The target is Anaphase-promoting complex subunit 4 WD40 domain-containing protein.

Target sequence: MAVCGSGTQLQAADRTIKVWRAHDGVLCRTLQGHGHWVNTMALSTDYALRTGAFEPAEATVNAQDLQGSLQELKERALSRYNLVRGQGPERLVSGSDDFTLFLWSPAEDKKPLARMTGHQALINQVLFSPDSRIVASASFDKSIKLWDGRTGRYLASLRGHVAAVYQIAWSADSRLLVSGTSDSTLKVWDVKAQKLTTDLPGHADEVYAVDWSPDGQRVASGGKDKCLRMSLIKEFGACPPEMKMRTNFIFY

Starting nanobody, numbered sequentially along the chain: QVQLVESGGGLVQAGGSLRLSCAASGSVTDRNTMGWYRQAPGKERELVAAITSGGVTRYADSVKGRFTISRDNAKNTVYLQMNSLKPEDTAVYYCNFIQRPPGRPPPPATEYWGKGTPVTVSS

Modelled complex:
Amino acid sequence: MAVCGSGTQLQAADRTIKVWRAHDGVLCRTLQGHGHWVNTMALSTDYALRTGAFEPAEATVNAQDLQGSLQELKERALSRYNLVRGQGPERLVSGSDDFTLFLWSPAEDKKPLARMTGHQALINQVLFSPDSRIVASASFDKSIKLWDGRTGRYLASLRGHVAAVYQIAWSADSRLLVSGTSDSTLKVWDVKAQKLTTDLPGHADEVYAVDWSPDGQRVASGGKDKCLRMSLIKEFGACPPEMKMRTNFIFY
Amino acid sequence: QVQLVESGGGLVQAGGSLRLSCAASGSVTDRNTMGWYRQAPGKERELVAAITSGGVTRYADSVKGRFTISRDNAKNTVYLQMNSLKPEDTAVYYCNFIQRPPGRPPPPATEYWGKGTPVTVSS
Repeated sequence: MAVCGSGTQLQAADRTIKVWRAHDGVLCRTLQGHGHWVNTMALSTDYALRTGAFEPAEATVNAQDLQGSLQELKERALSRYNLVRGQGPERLVSGSDDFTLFLWSPAEDKKPLARMTGHQALINQVLFSPDSRIVASASFDKSIKLWDGRTGRYLASLRGHVAAVYQIAWSADSRLLVSGTSDSTLKVWDVKAQKLTTDLPGHADEVYAVDWSPDGQRVASGGKDKCLRMSLIKEFGACPPEMKMRTNFIFY
Repeated sequence: QVQLVESGGGLVQAGGSLRLSCAASGSVTDRNTMGWYRQAPGKERELVAAITSGGVTRYADSVKGRFTISRDNAKNTVYLQMNSLKPEDTAVYYCNFIQRPPGRPPPPATEYWGKGTPVTVSS
């Protein structure tokens, strides 16, 4: 039985991903293939599920234009979800300490759609772009790789970091990636051009987490130095001084 | 907190064999990957071979069929058997050890490198 987004949950185990029916907790299937621990996974619809009825560009729109009934908000959220999912089932990408990624259709089949190889070290993070067209993967091999989100075919490598890439984040328009590394640096990449566009001010220690503001003008980052930084990408130039935090950094 | 001790390098004639070993000691967890990278003068460090604690191996295309990676989990030691050596295999070979501490979600992995062992293959 195909269950798309409703009534199923995904759980990464040592080397497998378990698919559960959420309503009653019954195990539907187990996705096998990774030769080591699964570190990271992402759904093609993750961004739409996280943002619901609200698009990032609406942060610049009159707030009264966003005041719909609960029913209208639910309908908008469903429409955005279906647009990103498209005509087929949801896709899942997984990344592992075995240096590989797999692309799956977990609601339909236990067999993978693709085995995605090429990284020379373990995978720290995988993400679909918000529009689900591209998968990005971050690795200890100092590279970010880009893959076709439907087929898993290799597209490109983003090189320039001199240390392990711990985390990446997509801009809301699916055009830019930001990356943080174990050498405390941050880089912004133009995905279409496959080139570095900006070096951001770094941290005093490893950068564990990065994300974009909804409008794409700022990048938040945090790391082992217990600092939260906000970096402006465009016309404003240098970022304000970082604010220290005792815990994980705050998004957006 | 993890120390790596490499051995087995040296000078060998083309067509010969060498066996590298690297022992990890200290705070070793069961979620780790061990491997060998090499760096020739003027070139970037590149993966030669890696093996997970679960036994999954990967090889660079340039060494497939000639090199074999293996490990002894009880000793936390990785071995690289290098057969049919060529002059282009000349490099400093570095032991690499990456592990994740226990926990959920998995904490960031930590990476350790050996000091390197030179391998010279003469023609």

All structures and outcomes here are computed rather than measured, with each substitution's effect inferred from a prediction of the interface.

The A109V substitution changes the binder's Ala109 in CDR3, which has no assignable contacts because the starting design cannot be placed reliably on the target. Is this variant worth synthesizing if the goal is tighter binding?

No, it is predicted to bind worse, so the starting sequence remains the working design. Valine adds branched bulk, but this complex is also uncertain and offers no contacts to explain the loss.

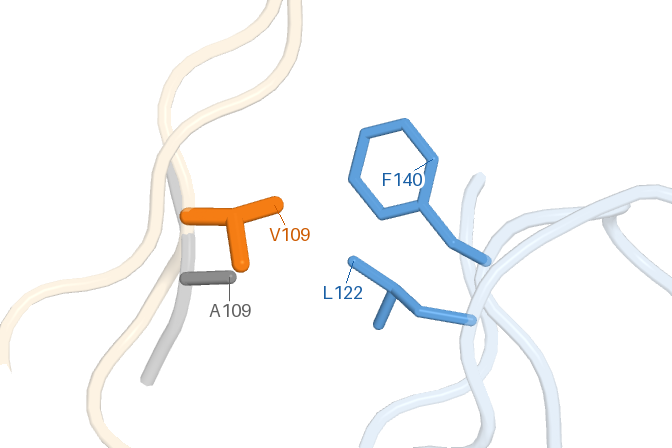
A109V near the target's Leu122 and Phe140, with the old side chain gray, the new one orange and target residues blue. Here and below, any dashes link polar atoms that lie close in one sampled model; the text goes by what most predictions agree on, which may be fewer bonds.

S53W and V56F together put aromatic rings in the binder's CDR2, where neither Ser53 nor Val56 has a known partner. Which direction does the predicted affinity move?

It stays about where it is, and the pair is dropped. Phe56 rests against the target's Gly35 and Asp98, while Trp53 finds no consistent partner. Adding large side chains is evidently no guarantee of a gain.

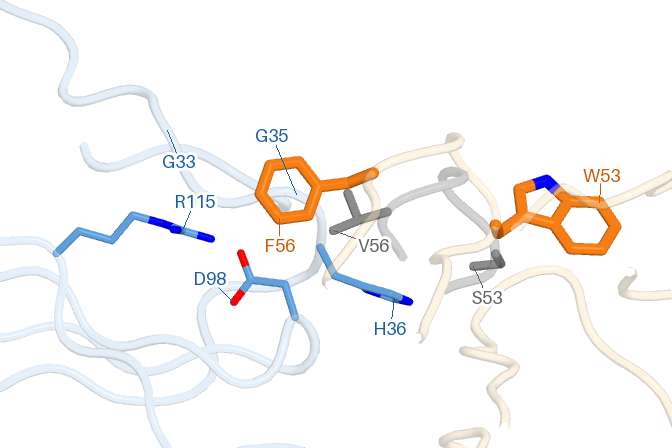
S53W and V56F, with target residues including Gly35, His36 and Asp98.

G54D adds a negative charge to CDR2 in place of the binder's Gly54, whose contacts are undefined. Is binding preserved, improved or reduced?

It is predicted to be preserved, and Gly54 stays. Asp54 lies against the target's Arg15 and forms a salt bridge with it. The charges match, but an exposed ion pair may gain little over contact with water.

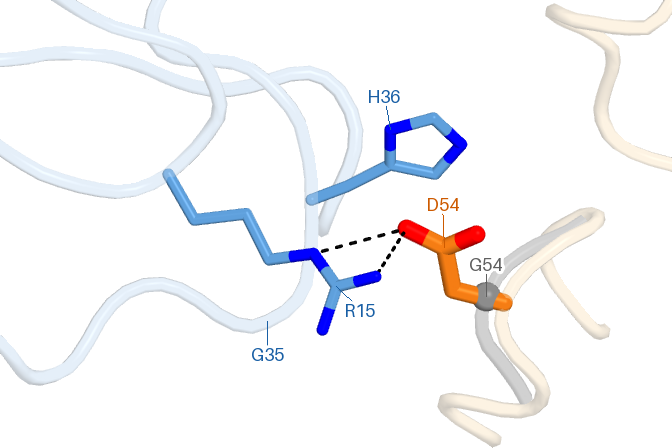
G54D with the target's Arg15, Gly35 and His36.

R100H replaces the binder's Arg100 in CDR3, also without established contacts. Would swapping the working design for this variant improve the hit?

No, the prediction is a lateral change, and the arginine is retained. Histidine is shorter and mostly uncharged, but with neither version settling on the target, the comparison says little about what this position needs.

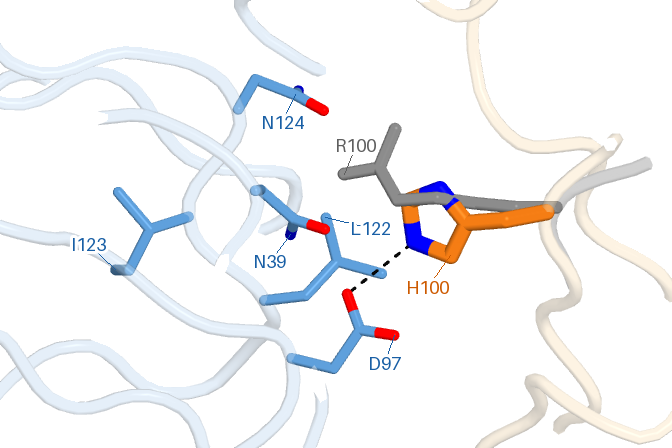
R100H with target residues including Asp97, Ile123 and Asn124.

T52R puts a long, positive side chain in CDR2 in place of the binder's Thr52, which has no defined partner. True or false: the variant no longer binds as well as the working design.

True, it is expected to bind less well, and it is discarded. Its placement stays uncertain, so no particular contact accounts for the decline.

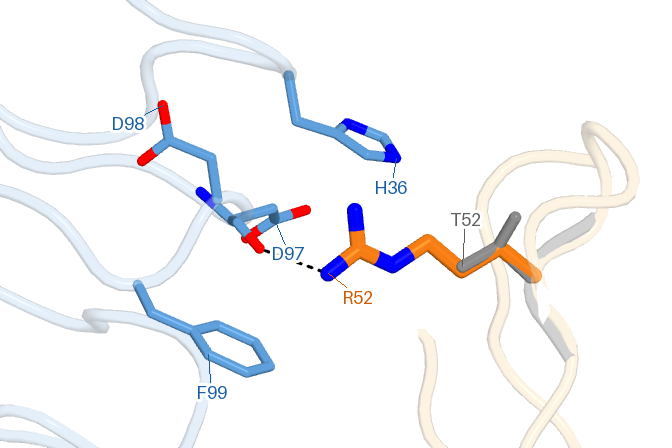
T52R, with the old binder laid onto the new pose, near the target's His36, Asp97, Asp98 and Phe99.

E111Q removes the charge of the binder's Glu111 in CDR3, whose contacts are likewise unresolved. Is this variant a stronger or weaker binder than the working design?

Neither, as it is predicted to be about on par, and Glu111 is kept. Gln111 leans on the target's Phe140. The two side chains are similar in shape, and the charge seems to matter little in this background.

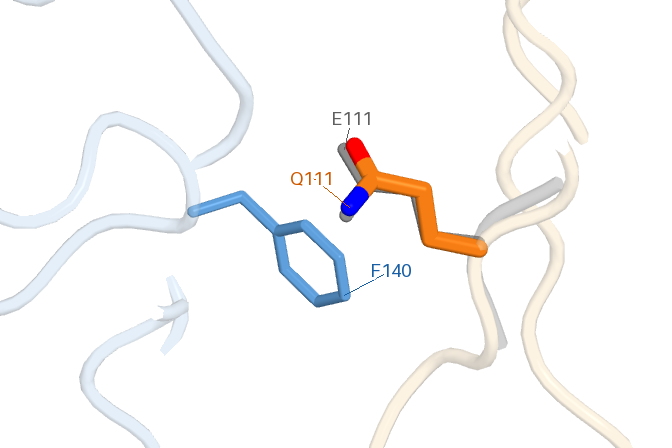
E111Q beside the target's Phe140.

T33I exchanges the binder's Thr33 in CDR1, with no known target neighbor, for a larger nonpolar residue. Is it worth synthesizing for tighter binding?

Probably not, since predicted binding looks unchanged. The nanobody still lacks a dependable position, leaving no contacts to interpret, and the working design stands.

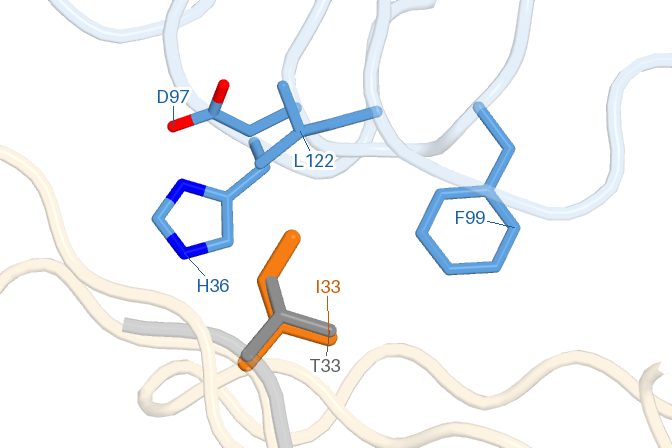
T33I with the target's His36, Asp97, Phe99 and Leu122.

T52F returns to the binder's Thr52 in CDR2, still without assigned contacts, and installs an aromatic ring. Which way does the affinity move?

Upward, by prediction, and this variant becomes the working design. Phe52 nestles against the target's His36, Asp98 and Phe99. A flat, nonpolar ring plausibly suits the two aromatic neighbors and helps anchor the loop. Since arginine fares worse here, the benefit probably comes from shape and hydrophobicity more than size.

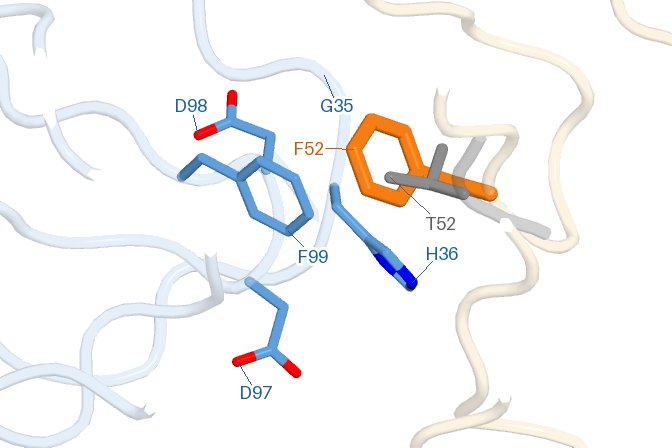
T52F with target residues including His36, Asp98 and Phe99.

S53D alters the next CDR2 residue, the binder's Ser53, which only grazes the target's His36. Is binding preserved, improved or reduced?

It is preserved in the prediction, so the working design does not change. Asp53 sits against the target's His36 and engages Arg15 through both a salt bridge and a hydrogen bond from the binder's backbone. As with G54D, pairing with this arginine brings no clear gain by itself.

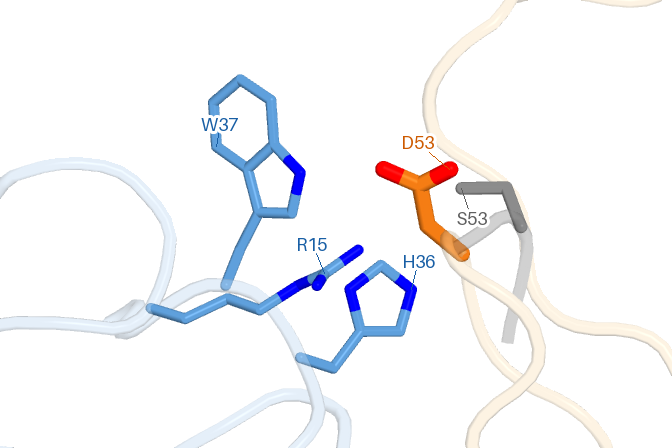
S53D with the target's Arg15, His36 and Trp37.

Now S53D is combined with R58M. In the binder's CDR2, Ser53 brushes the target's His36, and Arg58 makes only glancing contact with the target's Asp98 and Thr100. Would adopting this variant improve the hit?

Yes, an improvement is predicted, and both substitutions enter the working design. Asp53 rests on the target's His36, and Met58 lies against Phe99. Because S53D alone is neutral, R58M probably makes the difference, although it may depend on having Asp53 present. Methionine likely suits the target's aromatic ring better than a charged arginine with little to hold.

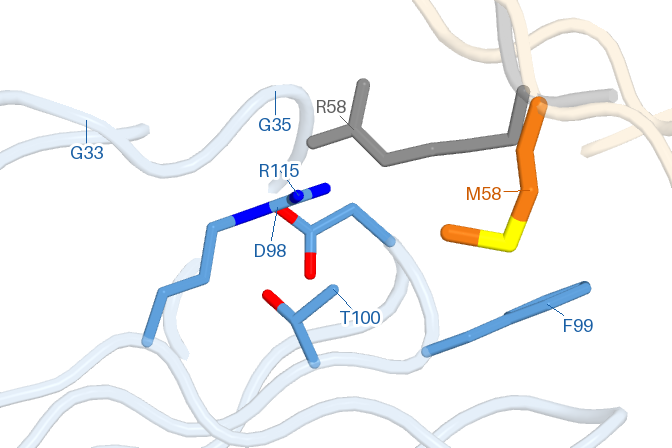
R58M with target residues including Asp98, Phe99 and Thr100.

P101L replaces the binder's Pro101, a CDR3 residue with no lasting target contact. True or false: this variant binds less well than the working design.

False, it is predicted to bind better, and Leu101 is carried forward. The leucine has no regular partner either, but contacts shift elsewhere. The binder's Arg100 gives up a hydrogen bond to the target's Asn39 and gains bonds to Asn124 and the backbone of Ile123. The binder's Thr33 meets the target's Phe99, while its Phe52 and Pro108 lose touch with the target's Asp97 and Tyr208, respectively. Removing proline's backbone constraint may let CDR3 settle more favorably.

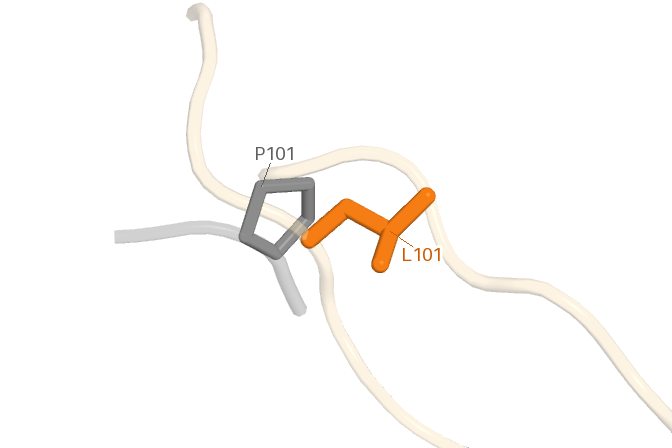
P101L, with no target residue close enough to be drawn.

D53G and A109L change two loops at once. The binder's Asp53 in CDR2 touches the target's His36 and forms a salt bridge with Arg15, while its Ala109 in CDR3 sits against the target's Phe140. Is the variant stronger or weaker than the working design?

It is predicted to be much weaker and is set aside. The complex no longer has a reliable arrangement. Glycine removes the salt bridge and may loosen CDR2, while leucine may crowd the target's Phe140, which would agree with the earlier decline for A109V. The two effects cannot be separated here.

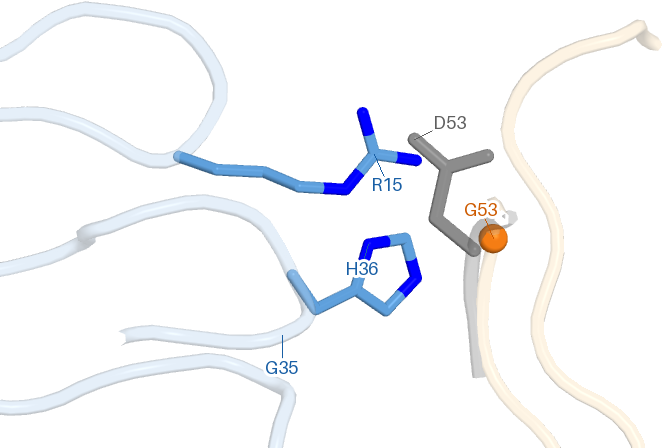
D53G with the target's Arg15, Gly35 and His36.

R100Y replaces the binder's Arg100 in CDR3, which now forms a salt bridge with the target's Asp97 and hydrogen bonds to Asn124 and the Ile123 backbone. Is this one worth synthesizing for tighter binding?

No, predicted binding is far worse, and Arg100 stays. The nanobody loses its well-defined placement, probably because tyrosine supplies neither the positive charge nor arginine's several hydrogen-bond donors. R100H may have been harmless only because that earlier design had no settled interface to lose.

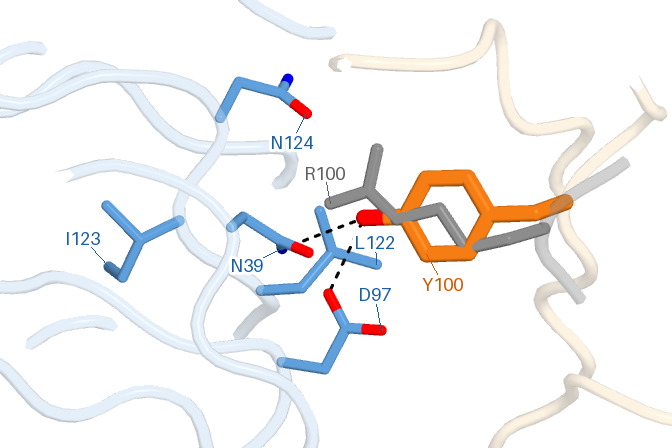
R100Y with target residues including Asp97, Ile123 and Asn124.

T33S and I98M are made together. The binder's Thr33 in CDR1 hydrogen-bonds to the target's His36 and touches Phe99, while its Ile98 in CDR3 rests on the target's Leu122. Which direction does the affinity move?

The predicted move is upward, and both substitutions join the working design. Ser33 gives up the threonine's contacts and only skims the target's Leu122, whereas Met98 reaches both Ala121 and Leu122. The flexible methionine may cover this nonpolar patch better, and the smaller serine may make room, but neither is tested alone.

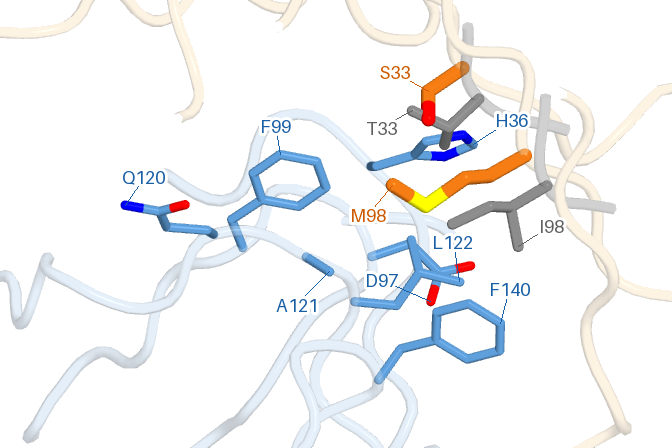
T33S and I98M with target residues including His36, Phe99, Ala121 and Leu122.

The best design overall carries T33S, T52F, S53D, R58M, I98M and P101L. It is predicted to bind far better than the start, with a confidently modelled interface.

Its sequence is: QVQLVESGGGLVQAGGSLRLSCAASGSVTDRNSMGWYRQAPGKERELVAAIFDGGVTMYADSVKGRFTISRDNAKNTVYLQMNSLKPEDTAVYYCNFMQRLPGRPPPPATEYWGKGTPVTVSS

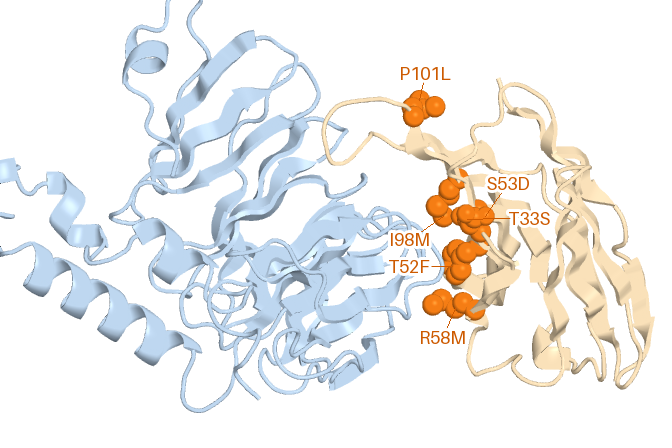
The whole final complex, with the target pale blue, the binder pale orange and side chains that differ from the start as orange spheres.

For this target, the predictions favor nonpolar cover over Phe99 and its neighbors. The binder provides it with an aromatic Phe52, which also meets the target's His36, and a flexible Met58, supported by Leu47 and Ala50. A second nonpolar patch, the target's Ala121 and Leu122, accommodates the binder's Met98, a substitution favored in company with Ser33.

The predictions also favor arginine at binder position 100, pairing with the target's Asp97 and hydrogen-bonding to Asn124 and the Ile123 backbone. Next to it, leucine is preferred to proline at 101, apparently through loop shape. The binder's Asp53 complements the target's Arg15, though it adds little alone. Other modelled contacts go untested, including the binder's Arg31 with the target's Trp37, Asn39 and Asp97, and its framework Tyr37 with the backbone of the target's Gln120.

Binder position 109, against the target's Phe140, seems best kept as small as alanine. The predictions argue against arginine at 52, tyrosine at 100, valine at 109, and glycine at 53 combined with leucine at 109.